The site on this bacterial DUF302 domain-containing protein poses a problem of mixed chemistry. Its largely helical surface sets hydrophobic side chains and glycines among charges of both signs, so a binder must cover nonpolar patches while leaving polar groups with a partner or with access to water. The binder here is a nanobody, numbered sequentially along its chain.

Target sequence: MIDVPSPFSVPDTMARLESILKEKGLTIFARVDHSGEAEKAGLQIRPTQLLIFGSPKGGTPLMVATPSVAIDLPLKALVWEDERGKVRISYNAPEYLQQRHSFPFDFLKNIAGAGTLIQKAVE

Starting nanobody: EVQVVESGGGLVQPGGSLRLSCAASGFSLSRPSSLVAWYRQAPGNQHERVAIIIGGSGGSYRDSVKGRFTISRDNAKNTGYLQMNSLKSEDTAVYYCATGEHNFGDGGDDEDYWGQGTQVTVSS

The predicted pose of the binder on its target:
């Protein structure tokens, strides 16, 4: 798992990341507001949101080659605040996914670029 | 006009090391989404990607070279590198550097610019 520190709040980090991903033509499949859903249930956790994003052009070749990788696609970025108030974006390393599913190395490039976009969201 | 020039190949004994360089001009490796990839091709084989680095991320490696090869880049010199350690006879190939703008989500080839290759021969 890769962690990227953010100088922005969880909501602001989410908005920045979503904007950058949309600008690059990626699809936002879902937002999961874990802390908001917890509040609806009468529970509290620190701000925690999940962004689910990707592209069929990038992901479909991986799933054709190695169907089990679909459990981990589309890609996900978790934006969360730790106990010290530090905000970060966490996501699965492309190498972790490649090791977990044993998909061919030639397809790793299809998912390896998320890190550059995530980094741009916090600059 | 974009040019990519590899250097640093040669003849080396098994267990030896080489450092390949990939000098780019007309295309900036300081661009956040730029990539550097190293491919190799032995006679009679299809070429294969052995390492890639995108932006400021860490490098990714084919299993056959993982732990022995290290990809890096020096943006000030507009140059990519492949440090090859613990070389084996099966690493004998022409090594090509490729670069371009990585377009995450397109699924297409991003390696728009290729060098002419540098020979690496690992032999006793």
């Amino acid at each position: 798992m890769i962690d990227v520190p953010s100088p922005f709040s969880v909501p602001d980090t989410m908005a920045r990341l979503e904007s950058i991903l949309k600008e690059k033509g990626l699809t936002i499949f879902a937002r999961v507001d874990h802390s908001g859903e917890a509040e609806k249930a009468g529970l509290q956790i620190r701000p925690t949101q999940l962004l689910i994003f990707g592209s069929p052009k990038g992901g479909t070749p991986l799933m054709v080659a190695t169907p089990s990788v679909a459990i981990d696609l589309p890609l996900k970025a978790l934006v969360w605040e730790d106990e010290r108030g530090k905000v970060r974006i966490s996501y699965n390393a492309p190498e972790y996914l490649q090791q977990r599913h044993s998909f061919p190395f030639d397809f790793l490039k299809n998912i390896a670029g998320a890190g550059t976009l995530i980094q741009k969201a916090v600059e | 006009e974009v040019q990519v020039v590899e250097s640093g190949g040669g003849l080396v004994q098994p267990g030896g090391s080489l450092r390949l360089s990939c000098a780019a001009s007309g295309f900036s490796l300081s661009r956040p989404s730029s990539l550097v990839a190293w491919y190799r091709q032995a006679p009679g084989n299809q070429h294969e990607r052995v390492a890639i680095i995108i932006g400021g991320s860490g490098g990714s490696y084919r299993d056959s070279v993982k732990g022995r090869f290290t990809i890096s880049r020096d943006n000030a010199k507009n140059t990519g590198y492949l440090q090859m350690n613990s070389l084996k006879s099966e690493d004998t190939a022409v090594y090509y550097c490729a670069t371009g703008e990585h377009n995450f989500g397109d699924g297409g080839d991003d390696e728009d610019y290729w060098g002419q290759g540098t020979q690496v021969t690992v032999s006793s």

At the start, the nanobody's R49, I52, H102 and E111 gather around target K109. Its S60 and R62 pair with target E95 and D106, respectively, and its F104 lies among mostly nonpolar residues. Each variant is compared with the template, the best design up to that point. All structures are predicted, and every binding outcome is computed from them rather than measured.

## Variant 1: G108E

When it comes to G108E, predicted binding gets worse. This CDR3 glycine only grazes target K109, and although glutamate might seem a natural partner for lysine, the variant cannot be placed reliably on the target. The contacts offer no explanation, and the template keeps G108.

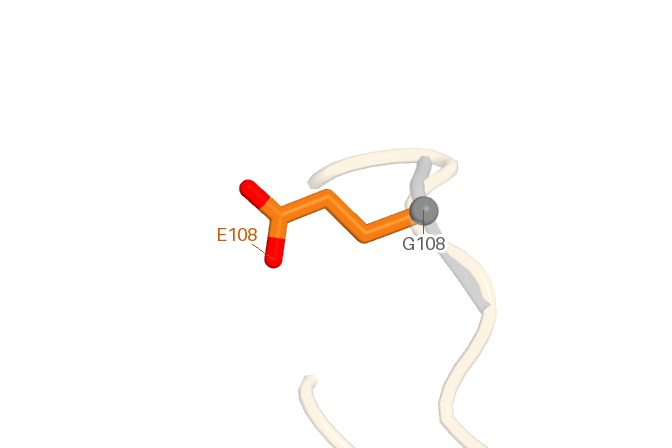
The G108E swap, with the old residue in gray and the new in orange; target residues, blue in other close-ups, are too distant to appear. Throughout, dashed lines are the polar contacts of just the one model drawn; a bond that most other predictions lack is treated as absent in the text.

## Variant 2: F104W

Introduced into CDR3, F104W is a predicted setback for binding. The phenylalanine nestles against target L26, F53, L75, N110, I111, G113 and A114, whereas tryptophan yields no dependable model of the complex. The larger ring system may not fit this space, and the swap is dropped.

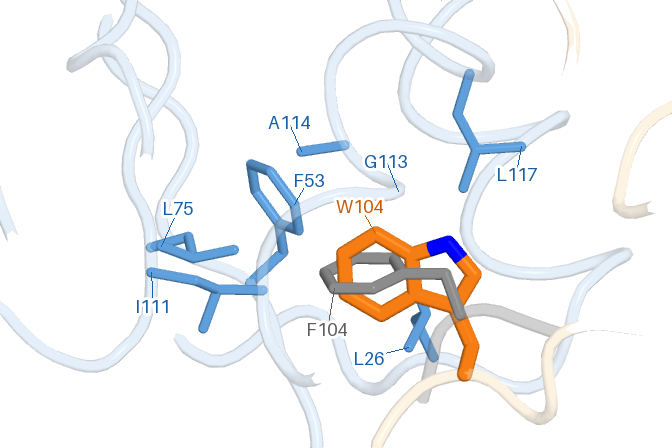
F104W among target L26, F53, L75, I111 and their neighbors.

## Variant 3: S60T

A swap is made in CDR2: S60T. The computed outcome is a steep decline in binding. Serine lies against target E95 and hydrogen-bonds to it. Threonine retains the hydroxyl, but the binding mode becomes uncertain, perhaps because the added methyl group crowds a close polar contact. Serine stays.

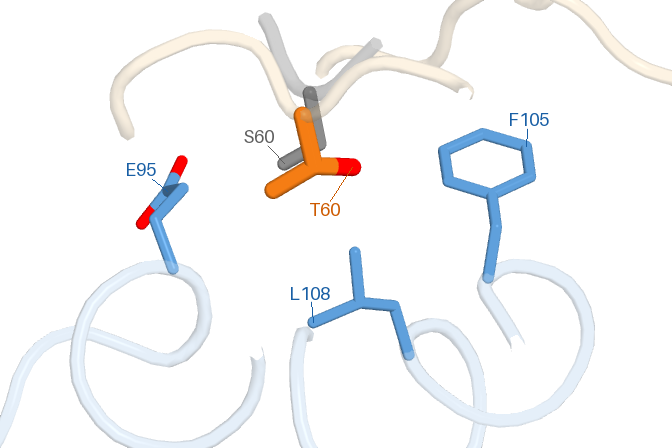
S60T beside target E95, F105 and L108.

## Variant 4: H102W

The H102W variant is expected to bind more tightly than the template. Histidine at this CDR3 position rests on target K109. Tryptophan hydrogen-bonds to that residue's backbone and covers target I111 and G113, where the absence of a glycine side chain probably lets a broad ring lie close to the helix.

Elsewhere, binder S33 gains a hydrogen bond to target T116, binder I54 reaches target G113, and binder E101 forms a salt bridge with target K24. Binder F104 gives up target F53, N110 and I111. This variant becomes the template.

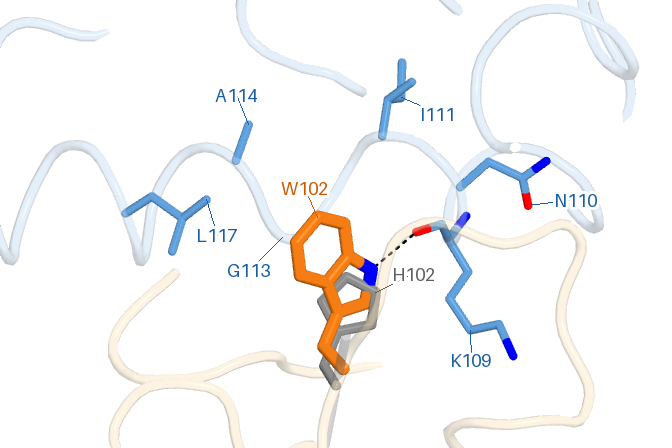
H102W against target K109, I111, G113 and nearby helix residues.

## Variant 5: G105D and D106G

With G105D and D106G together, predicted binding stays about where it was. Binder G105 skims target K57, G58 and N110, and the aspartate that replaces it settles against K57. Binder position 106 has no lasting contact either way. Loss of the salt bridge from binder E101 to target K24 may offset any gain, and neither swap is kept.

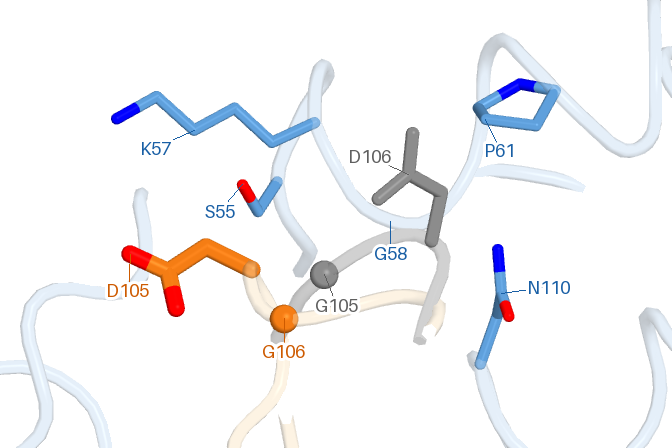
G105D and D106G near target S55, K57, G58 and N110.

## Variant 6: W102E

Introduced into the template, W102E is a major setback for modelled binding. Tryptophan supplies a hydrogen bond to the target's K109 backbone and a cover for its I111 and G113, while the glutamate variant finds no convincing placement. A carboxylate can neither donate that bond nor provide a nonpolar face, which plausibly explains the loss. W102 remains.

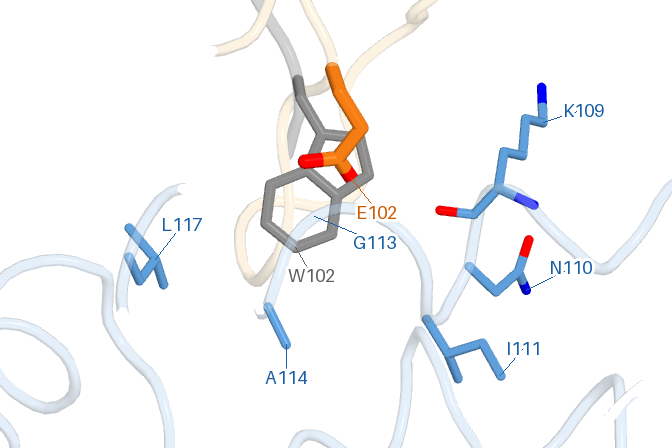
W102E facing target K109, I111, G113 and L117.

## Variant 7: G55E

CDR2 receives the swap G55E, and the predicted outcome is a decline in binding. Glycine brushes target T116, whereas glutamate hydrogen-bonds to it through its own backbone. Meanwhile, binder S33 loses its bond to the same threonine. The exchange appears unfavorable, particularly as the new charge gains no partner, and the template is unchanged.

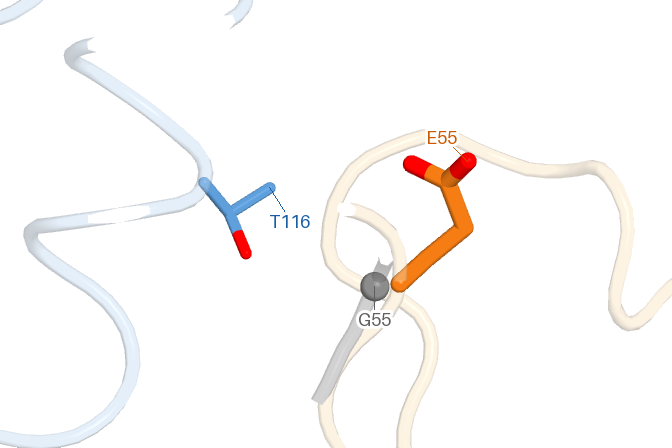
G55E next to target T116.

## Variant 8: G105K

The G105K variant is expected to bind much as the template does. Glycine makes only glancing contact with target K57, G58 and N110, and lysine does little more than skirt K57 and G58. Its flexible side chain can presumably keep clear of the target's like charge. The swap is not retained.

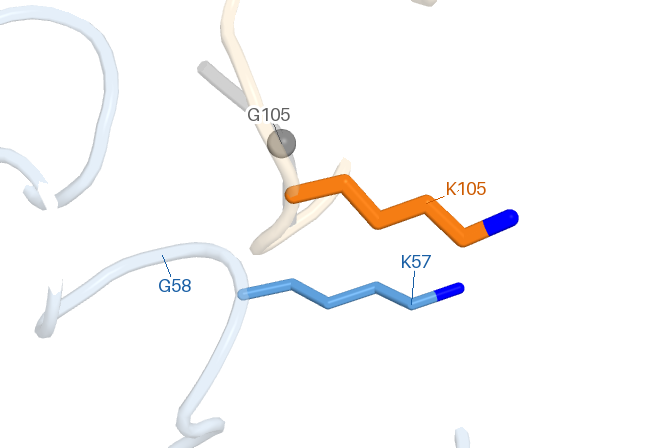
G105K near target K57 and G58.

## Variant 9: Y61F and E111T

When it comes to Y61F with E111T, predicted binding gets much worse. Either ring at binder position 61 only brushes target F105. Binder E111, however, lies against target K109 in a salt bridge, and threonine holds no stable contact in its place. Binder S60 picks up target L108, while binder S33 loses its bond to target T116.

The missing charge pair is a plausible cause, but neither swap is tested alone. Both are discarded.

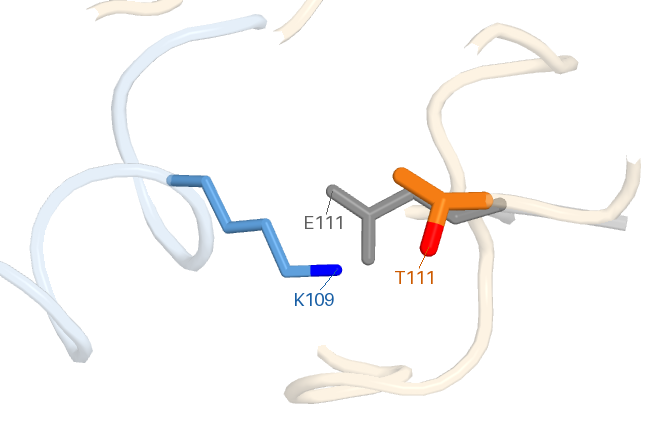
E111T beside target K109.

## Variant 10: G59K and D106N

Introduced together, G59K and D106N are a severe setback for computed binding. In the template, binder G59 just reaches target E95 and binder D106 has no persistent partner. The variant gives no trustworthy complex, so the contacts neither explain the loss nor assign it to one swap. The template stands.

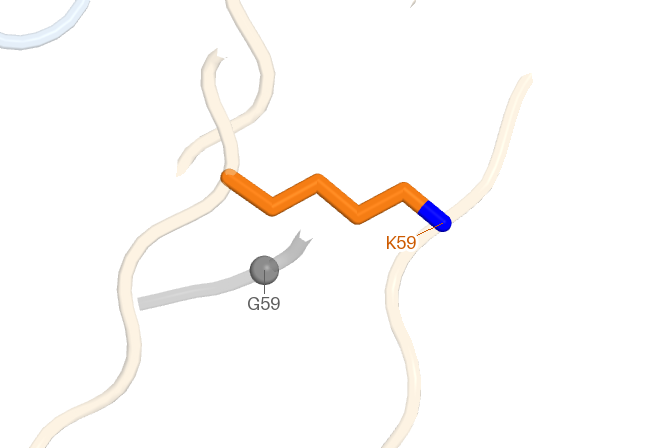
G59K, with no target residue near enough to be drawn.

## Variant 11: I52Q

A swap is made in CDR2: I52Q. The predicted outcome is essentially no change in binding. Isoleucine leans on target K109, and glutamine lies against both K109 and F105. Binder L35 and F104 gain contact with target K109 and I111, respectively, while binder E111 loses its salt bridge. That bridge thus seems dispensable in some settings. The template keeps isoleucine.

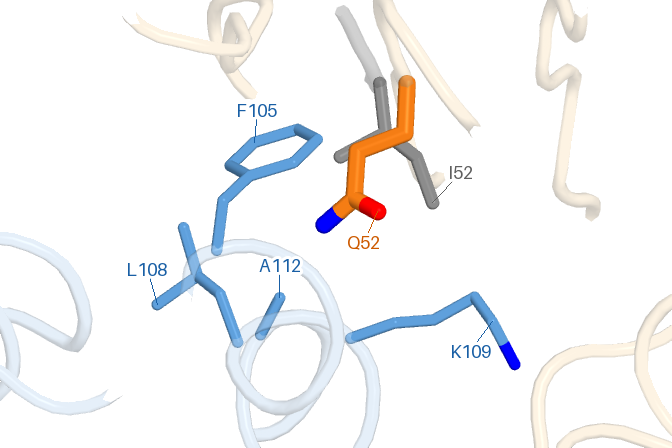
I52Q with target F105, L108, K109 and A112.

## Variant 12: G59R

The G59R variant is predicted to bind far less tightly than the template. Glycine sits at the fringe of target E95, yet arginine, despite its complementary charge, leaves the complex poorly defined. Together with variant 10, this suggests that CDR2 needs glycine's small size or backbone freedom here, or else tolerates positive charge badly. G59 stays.

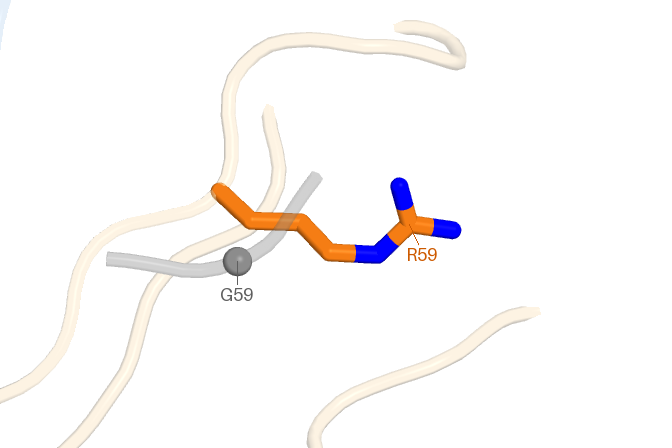
G59R, with no target residue within drawing distance.

## Variant 13: F104L and D106P

With F104L and D106P, modelled binding stays roughly where it was. Leucine rests on target L26 and S55, as phenylalanine does in this template, so an aromatic ring appears unnecessary. Proline lightly meets target K57, where aspartate had no steady partner. The backbone of binder W102 gains a hydrogen bond to target K24, and binder E111 loses its salt bridge. Neither swap carries forward.

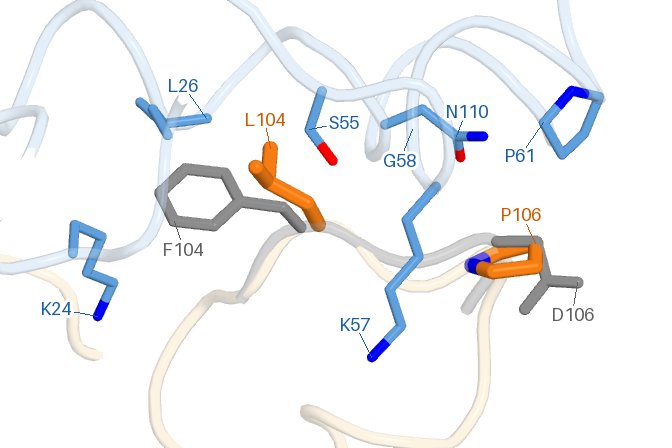
F104L and D106P near target K24, L26, S55 and K57.

## Variant 14: G108N

Introduced into CDR3, G108N is a neutral change for predicted binding. Glycine's faint contact with target K109 disappears and asparagine finds no regular partner, although binder W102 gains contact with target L117. Glycine is therefore not required here, and the earlier decline with glutamate may reflect its charge, its length or the different template. G108 is retained.

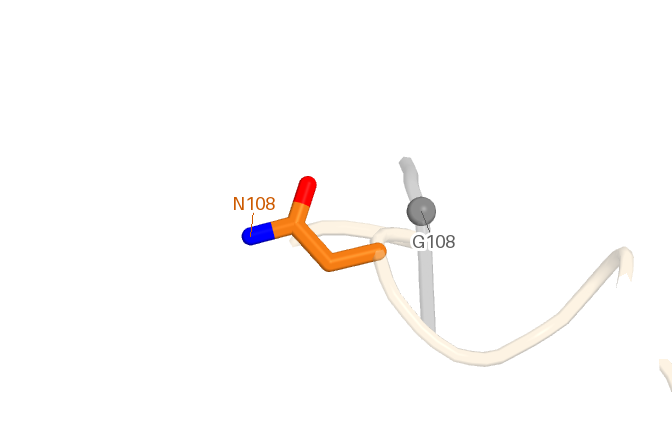
G108N, with no target residue close enough to show.

## Variant 15: S57L

CDR2 receives the swap S57L, and the computed outcome is an improvement in binding. Serine makes no sustained contact, whereas leucine reaches target G113, G115 and T116. The glycines leave the helix surface open, and a branched nonpolar side chain probably helps by covering it. L57 joins W102 in the template.

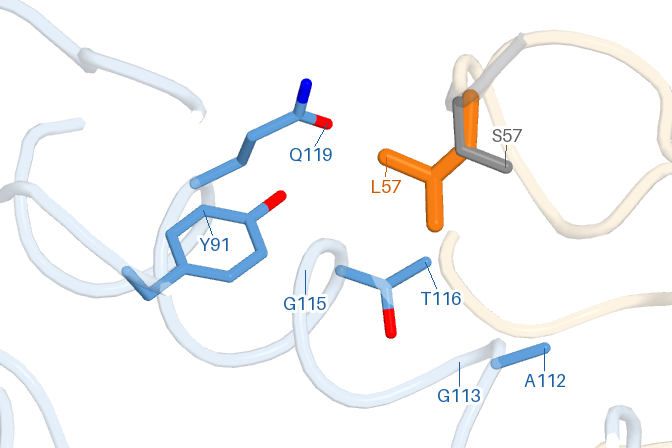
S57L beside target G113, G115, T116 and surrounding residues.

## Variant 16: I54D and F104Y

The variant carrying I54D and F104Y is expected to bind far more weakly than the template. Binder I54 sits on target A112 and G113, while aspartate only hovers along the stretch from A112 to T116. Tyrosine keeps the current phenylalanine contacts with target L26, G54, S55 and G58, but loses L75.

Binder L57 also leaves target G113 and G115, and binder S33 loses its hydrogen bond. New contacts with target K109, N110 and K120 do not compensate. A charge on a nonpolar patch is a likely cost, though the tyrosine may contribute too. Both swaps are dropped.

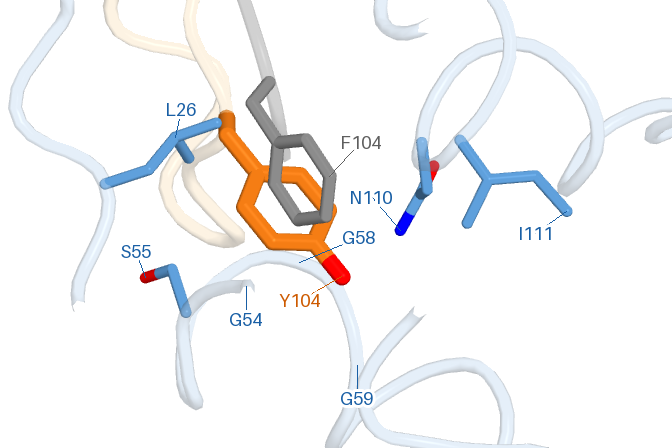
F104Y among target L26, G54, S55 and G58.

## Variant 17: F104P and G105N

When it comes to F104P with G105N, predicted binding gets better. Proline gives up much of phenylalanine's reach, but lies against target K24 and L26 and hydrogen-bonds through its backbone to target S55. In the template, binder G105 shares a backbone hydrogen bond with target N110. Asparagine bonds instead to target S55 and the backbone of target G25.

Binder S60 and W102 gain contact with target F105 and L117, respectively, and binder L57 leaves target G113. At target K109, a backbone hydrogen bond from binder D109 appears as the salt bridge from binder D110 disappears. Proline may stiffen the loop while asparagine engages the target's polar groups, but their effects cannot be separated. Both are kept.

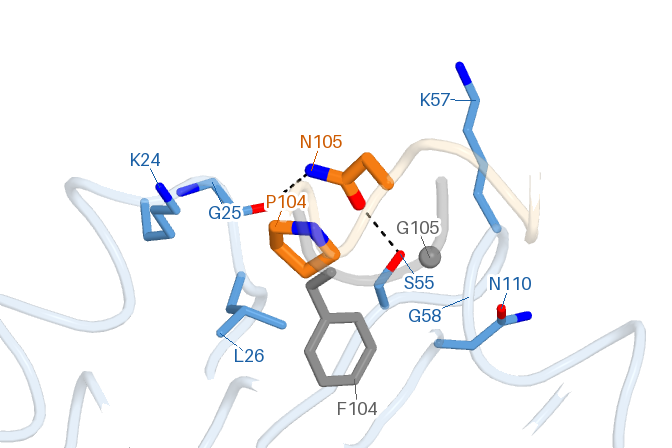
F104P and G105N with target K24, G25, L26 and S55.

## The resulting design

The best design overall carries S57L, H102W, F104P and G105N, and it is predicted to bind far better than the starting nanobody.

Final sequence: EVQVVESGGGLVQPGGSLRLSCAASGFSLSRPSSLVAWYRQAPGNQHERVAIIIGGLGGSYRDSVKGRFTISRDNAKNTGYLQMNSLKSEDTAVYYCATGEWNPNDGGDDEDYWGQGTQVTVSS

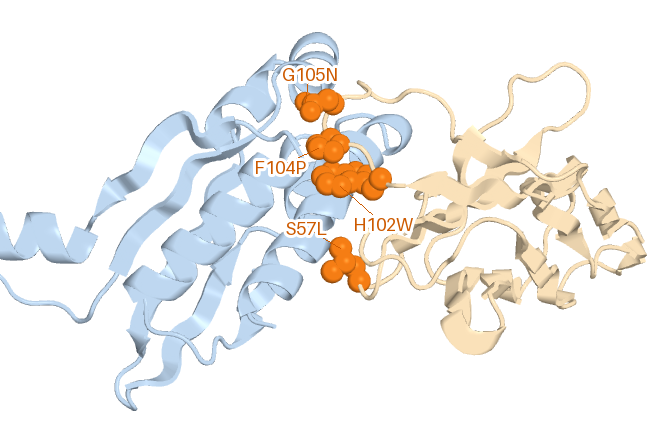
The final complex, with the target in pale blue, the binder in pale orange and side chains that differ from the start as orange spheres.

The predictions favor nonpolar cover for the target helix from I111 to L117. The binder provides it with tryptophan at 102, which also hydrogen-bonds to the target backbone, and with aliphatic side chains at 54 and 57. Near target G25, L26 and S55, they favor proline at binder position 104 paired with asparagine at 105.

Polar partners surround these contacts. Binder S33 and S60 bond to target T116 and E95, while binder R62, E101 and E111 pair with target D106, K24 and K109, respectively. Binder D106 also pairs with that last lysine, though no single swap establishes the worth of these salt bridges.

On the binder, the predictions argue against glutamate at 55, 102 or 108, a long basic side chain at 59, threonine at 60 and tryptophan at 104. On the weaker evidence of paired swaps, they also discourage aspartate at 54 and removal of the acid at 111. A nearby opposite charge is not enough to recommend a swap: the modelled gains come with uncharged residues that fit the surface or add hydrogen bonds.